# Side-chain swaps in a minibinder against an LprI-like domain

The binder covered a mostly helical surface on the lysozyme inhibitor LprI-like N-terminal domain-containing protein from Alphaproteobacteria. This surface mixed hydrophobic and small polar side chains with glutamates and arginines, and ran out to the end of the target chain.

Target sequence: MRALALALMAAFPTAALSDPVGECGGGSQVEIADCLALQEDAAEQSMQTILGFARASAAELDEITERSVALPALEAAQTAWETYRAAQCDFIGSTYGGGSGTGIAIRSCRIELTRARETELRHTIR

Starting binder, 65 residues: RARERLDELFEAAQRGPKSRKGLERIQNLIVEAAGYPLSSIERKLLDAFTEQFREYQKLFRRRAR

All structures and outcomes came from computational prediction, and real binding may differ. Each design was made from the baseline, the best design up to that point, and compared with it. Swaps always refer to the binder.

## p.Ala48Asp

Ala48, in helix 3, had no assignable contacts because the starting binder could not be placed reliably on the target. The aspartate design was a poorer predicted binder and was dropped. Its placement was also uncertain, so no contacts explained the result.

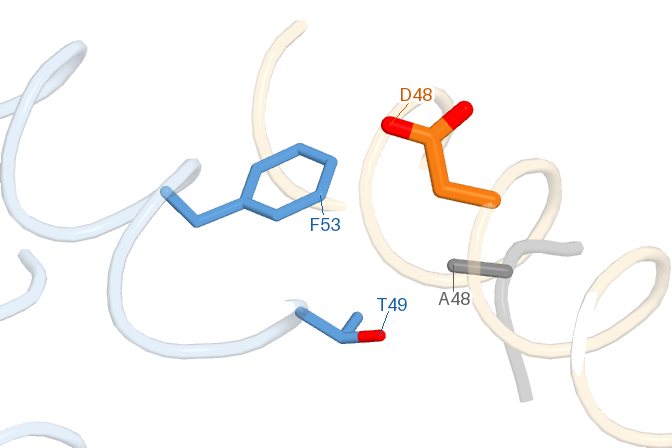
The p.Ala48Asp swap near target Thr49 and Phe53, with the old side chain gray, the new one orange and target residues blue. The close-ups each come from a single predicted structure, whose polar contacts are dashed; the description keeps to bonds found in a majority of the models.

## p.Lys18Gln

Loop residue Lys18 likewise had no dependable contacts. With glutamine there, predicted affinity increased, and this design became the baseline. The binder now settled into a defined position, with Gln18 packing against and hydrogen-bonding to target Glu23. The neutral amide may have offered that carboxylate a partner without bringing positive charge toward nearby target Arg115.

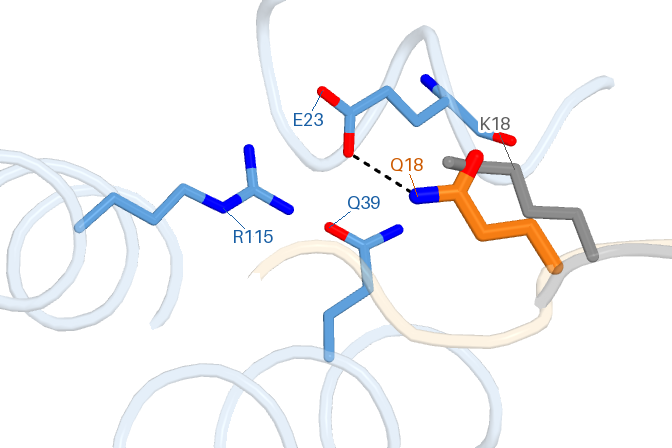
The p.Lys18Gln swap with target Glu23, Gln39 and Arg115.

## p.Gln52Tyr and p.Tyr56Thr

In helix 3, Gln52 packed against target Gln45 and hydrogen-bonded to target Ser46, while Tyr56 rested on target Ala42. The design underperformed in silico and could no longer be placed with confidence. A bulky ring at 52 may have fitted this polar patch badly, or threonine may have been too short to cover the alanine.

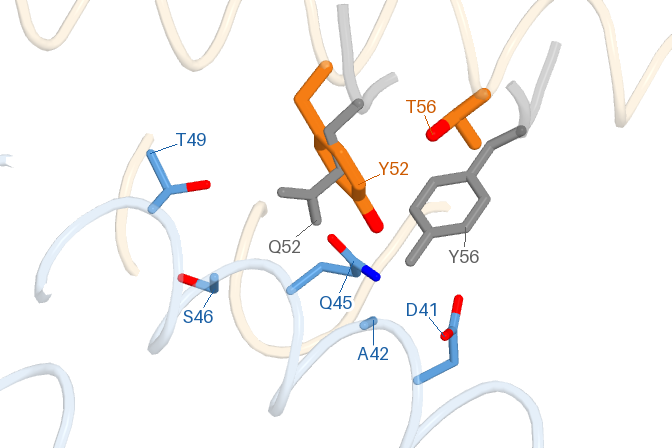
The p.Gln52Tyr and p.Tyr56Thr swaps with target Ala42, Gln45 and Ser46.

## p.Lys44Glu and p.Tyr56Val

Lys44, also in helix 3, lay against target Phe53, and Tyr56 against target Ala42. This design scored below the baseline. Its binding position was unresolved. Both swaps shortened a packing side chain, and either could have cost useful hydrophobic contact.

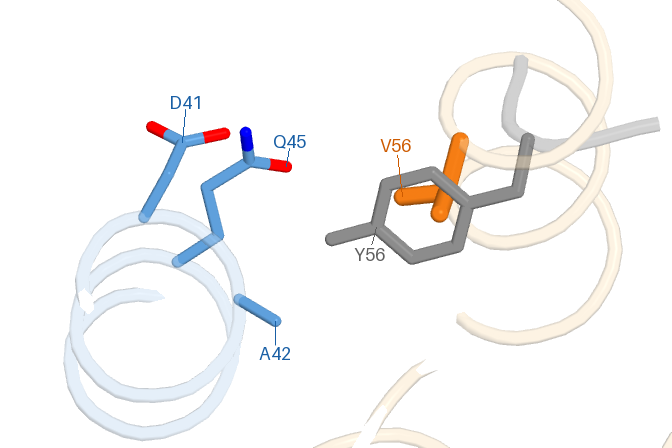
The p.Tyr56Val swap, overlaid on the baseline pose, with target Asp41, Ala42 and Gln45.

## p.Glu11Asp and p.Ile41Leu

Glu11 in helix 1 had no persistent target contact, whereas Ile41 in helix 3 packed against target Phe53, Ile125 and Arg126. The design was expected to be a stronger binder, and both swaps were carried forward. Asp11 formed a salt bridge with target Arg122, and Leu41 kept the isoleucine's partners. The shorter acid may have held its charge in a better position, although its effect was not isolated.

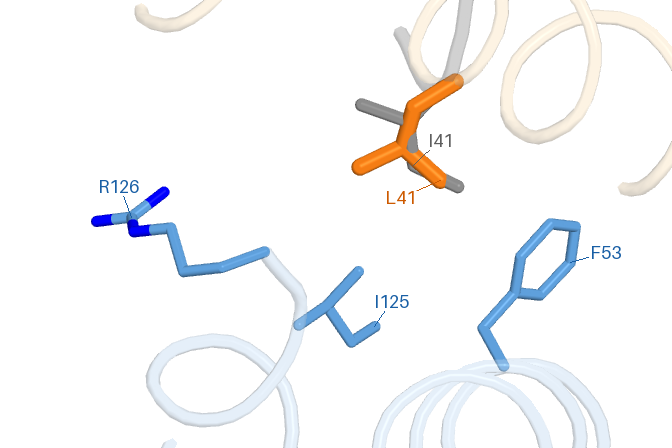
The p.Ile41Leu swap with target Phe53, Ile125 and Arg126.

## p.Gln14Gly and p.Ser19Thr

Gln14 in helix 1 hydrogen-bonded through its backbone to target Ala43 and Ser46. It also packed against target Arg115 and hydrogen-bonded to that residue's backbone and to target Glu118. Loop residue Ser19 had no steady partner.

Predicted affinity decreased. Gly14 only grazed the target, Thr19 remained unengaged, and binder Gln18 lost its hydrogen bond to target Glu23. Some contacts appeared elsewhere, and the decline could not be assigned to either swap.

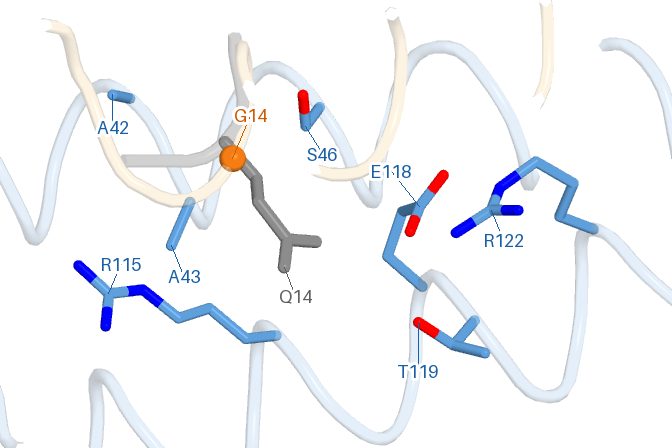
The p.Gln14Gly swap with target Ala43, Ser46, Arg115 and Glu118.

## p.Ala13Val and p.Asp47Glu

Ala13 in helix 1 brushed target Ala42 and Ser46, and Asp47 in helix 3 made no lasting contact. The design outperformed the baseline in silico and replaced it. Neither new residue engaged the target more closely, but binder Gln52 gained a hydrogen bond to the backbone of target Ala42, and binder Arg63 packed against target Leu38. Binder Gln14 lost its bonds to target Ala43 and Ser46 while gaining packing on Glu118. The benefit was probably indirect, perhaps from a small shift of the helices.

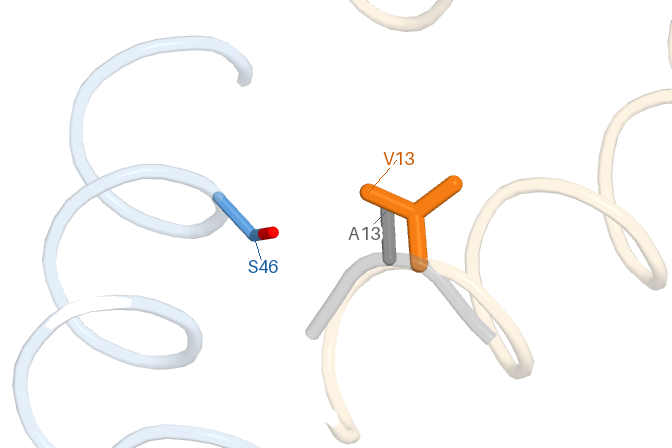
The p.Ala13Val swap with target Ser46.

## p.Gln14Phe and p.Gln52Ile

Gln14 packed and hydrogen-bonded at target Arg115 and Glu118, while Gln52 engaged target Ala42, Gln45 and Ser46. This design was a much poorer predicted binder. No reliable binding position emerged. Phenylalanine may have crowded its site, and isoleucine could not reproduce the side-chain hydrogen bonding at 52.

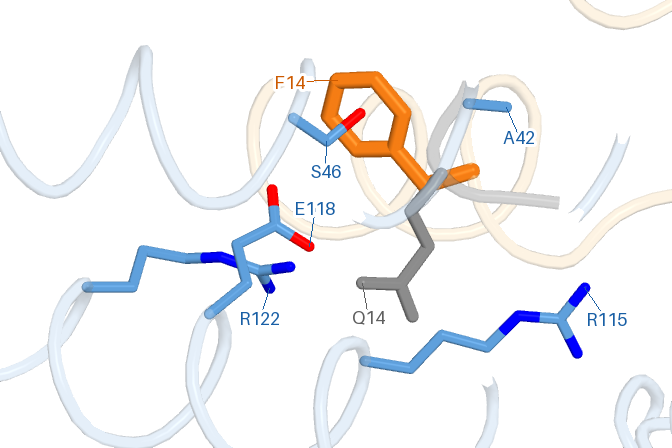
The p.Gln14Phe swap, overlaid on the baseline pose, with target Ser46, Arg115 and Glu118.

## p.Arg3Trp and p.Arg15Trp

In helix 1, Arg3 skimmed target Arg122 and Ile125. Arg15 formed a salt bridge with target Glu23 and lay against the like-charged target Arg115. Predicted affinity decreased sharply. Trp3 packed against target Ile125 and Arg126, and Trp15 against target Ser18 and Glu23, but the salt bridge and binder Gln18's hydrogen bond to Glu23 were gone. Aromatic packing was plausibly a poor substitute for polar partners around that carboxylate.

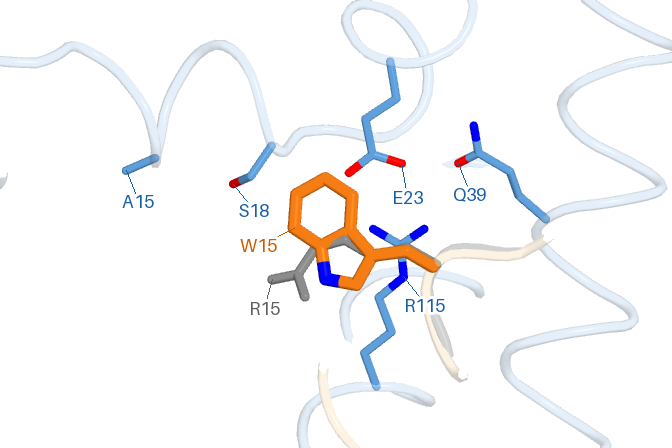
The p.Arg15Trp swap with target Ser18, Glu23 and Arg115.

## p.Gln14Gly

Here Gln14, with its packing and hydrogen bonds at target Arg115 and Glu118, was swapped alone. The design scored level with the baseline, which was retained. Gly14 made only glancing contacts, so the glutamine's interactions apparently added little net benefit. The earlier decline with glycine may therefore have reflected p.Ser19Thr or the different baseline.

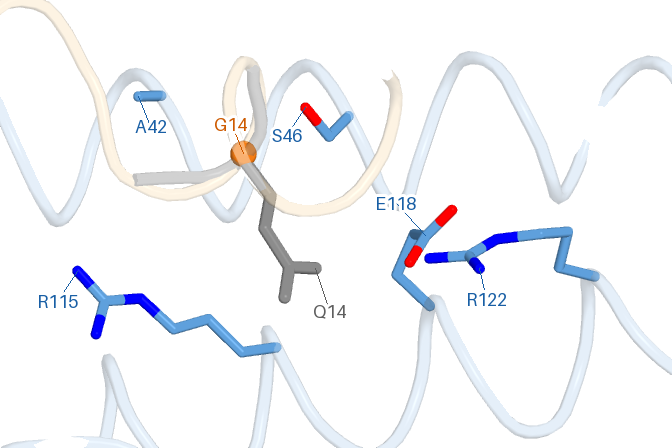
The p.Gln14Gly swap with target Ser46, Arg115 and Glu118.

## p.Asp7Glu and p.Phe49Tyr

Asp7 in helix 1 formed a salt bridge with target Arg122, and Phe49 in helix 3 packed against target Ser46, Thr49 and Ile50. The design was expected to be a far weaker binder. Glu7 preserved the bridge. Tyr49 stayed on Ile50 and hydrogen-bonded to target Glu118, but lost its packing on Ser46 and Thr49. The added hydroxyl may have pulled the ring out of a snug fit, though neither swap was tested alone.

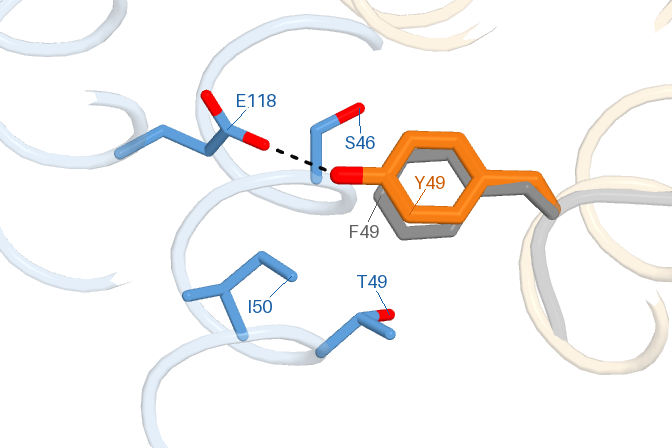
The p.Phe49Tyr swap with target Ser46, Thr49, Ile50 and Glu118.

## p.Gln18Arg and p.Leu41Phe

Gln18 hydrogen-bonded to and packed against target Glu23, while Leu41 contacted target Phe53, Ile125 and Arg126. The design underperformed in silico. Arg18 packed against target Glu23 and Gln39 and bonded to the Glu23 backbone, without forming a salt bridge. Phe41 kept Phe53 and Ile125 but lost Arg126. Either larger side chain may have fitted less well.

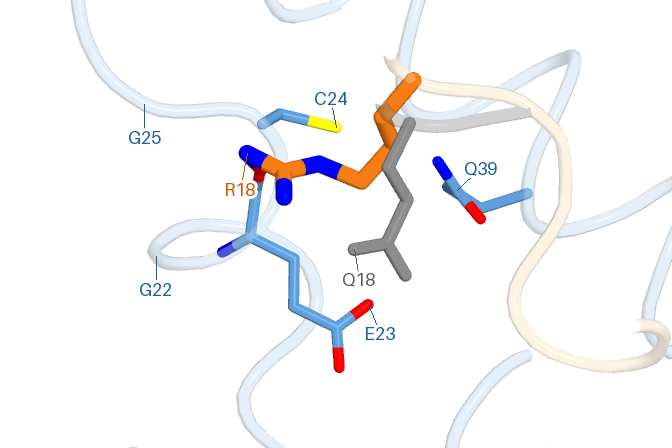
The p.Gln18Arg swap with target Glu23 and Gln39.

## p.Tyr56Met and p.Leu59Tyr

In helix 3, Tyr56 covered target Ala42, and Leu59 scarcely reached target Leu38. This design scored below the baseline, even though Met56 still packed against Ala42 and Tyr59 now packed against Leu38. The contacts offered no clear explanation, although every design lacking Tyr56 had now fared worse.

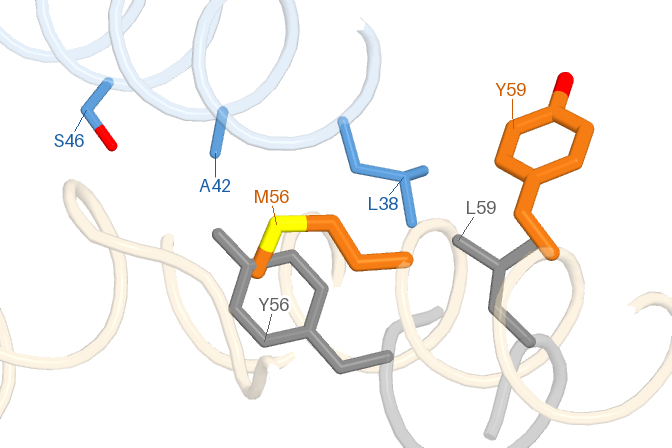
The p.Tyr56Met and p.Leu59Tyr swaps with target Leu38, Ala42 and Ser46.

## p.Arg3Glu and p.Gln14Ala

Arg3 lay at the fringe of target Arg122 and Ile125, and Gln14 engaged target Arg115 and Glu118. Predicted affinity was essentially unchanged, and the baseline stood. Glu3 packed against target Arg126, while Ala14 touched the target only lightly. As with glycine alone, position 14 appeared to tolerate a small residue.

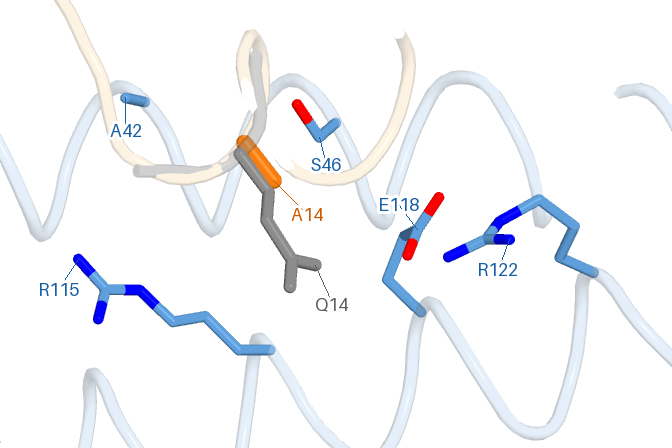
The p.Gln14Ala swap with target Ser46, Arg115 and Glu118.

## p.Asp7Gln and p.Gln18Arg

Asp7 was salt-bridged to target Arg122, and Gln18 was hydrogen-bonded to target Glu23. The design was a poorer predicted binder. Gln7 hardly reached Arg122, and Arg18 again bonded to the Glu23 backbone without pairing charges. The decline may have come from the loosened contact with Arg122 or from arginine at 18, which was common to both this design and an earlier weaker one.

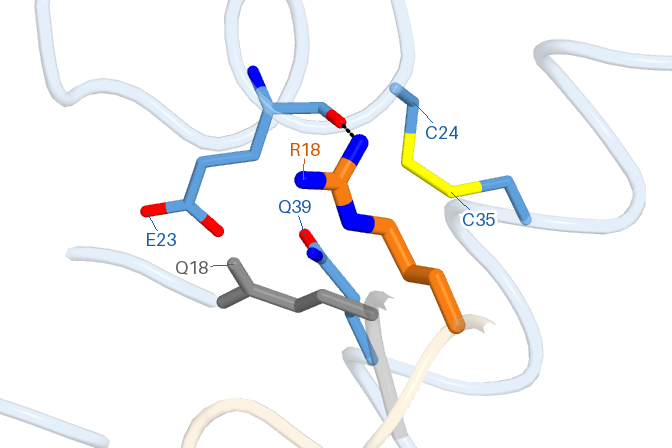
The p.Gln18Arg swap with target Glu23, Cys24 and Gln39.

## p.Phe10Arg and p.Leu45Phe

Phe10 in helix 1 packed against target Arg122, and Leu45 in helix 3 against target Phe53. The design scored far below the baseline and had no dependable placement. Arginine at 10 would have faced a like charge, and phenylalanine at 45 may have crowded the target's ring.

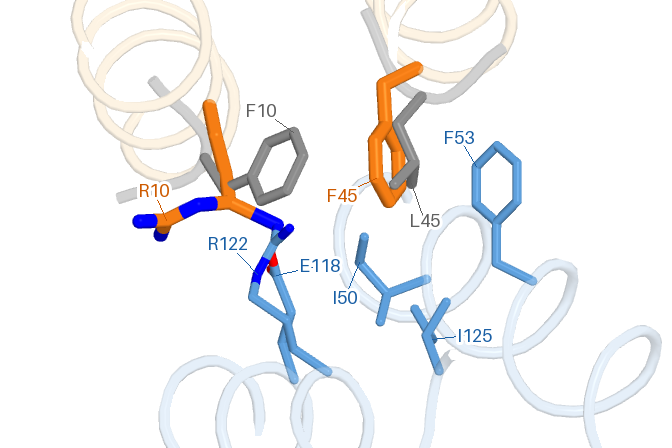
The p.Phe10Arg and p.Leu45Phe swaps with target Ile50, Phe53 and Arg122.

## p.Asp7Tyr and p.Glu32Ala

Asp7 paired with target Arg122, whereas Glu32 in helix 2 had no regular target contact. Predicted affinity increased, and both swaps entered the baseline. Tyr7 packed against Arg122, and Ala32 remained unengaged. Aromatic rings can lie favorably along arginine, and binder Asp11 still supplied a salt bridge, which may have made the acid at 7 expendable. A contribution from Ala32 could not be excluded.

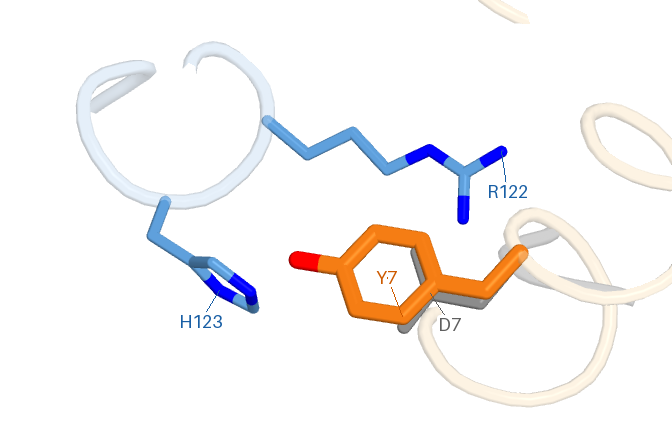
The p.Asp7Tyr swap with target Arg122 and His123.

## p.Phe10Lys

Phe10 packed against target Ile50 and Arg122. With lysine there, the design was expected to be a much weaker binder and was discarded. Its position on the target became uncertain. This single swap showed the importance of position 10, probably because it removed hydrophobic packing and put positive charge beside Arg122, as the earlier arginine would have done.

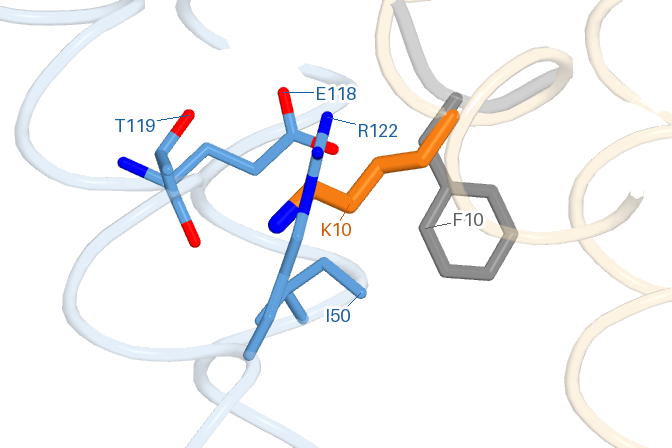
The p.Phe10Lys swap, overlaid on the baseline pose, with target Ile50, Glu118 and Arg122.

## The overall best design

The best design carried p.Asp7Tyr, p.Glu11Asp, p.Ala13Val, p.Lys18Gln, p.Glu32Ala, p.Ile41Leu and p.Asp47Glu. It was a far better predicted binder than the start, with a confidently modelled interface.

Final binder: RARERLYELFDAVQRGPQSRKGLERIQNLIVAAAGYPLSSLERKLLEAFTEQFREYQKLFRRRAR

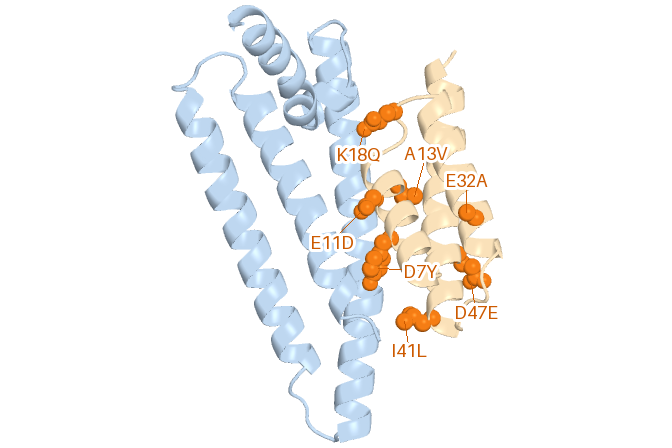
The final complex, with the target pale blue, the binder pale orange and side chains that differ from the start as orange spheres.

## What the predictions favored

On binder helix 1, the predictions favored surrounding target Arg122 with aromatic rings at 7 and 10 and a short acid at 11, with Phe10 also covering target Ile50. Target Glu23 was best served by binder Arg15 and a neutral amide at 18. Position 14 accepted glutamine, glycine or alanine.

On binder helix 3, the favored arrangement placed Leu41, Lys44, Leu45 and Ala48 around target Phe53, and Phe49 across target Ser46, Thr49 and Ile50. Binder Gln52 and Glu55 supplied hydrogen bonds to the patch around target Gln45 and Ser46, while binder Tyr56 and Arg63 covered target Ala42 and Leu38, respectively.

The clearest things to avoid were positive charge at binder position 10 and acid at 48. Evidence from paired swaps, which was less certain, also argued against rings at 14, 15, 41 and 45, arginine at 18, a hydroxyl on the ring at 49, and replacing Gln52 or Tyr56.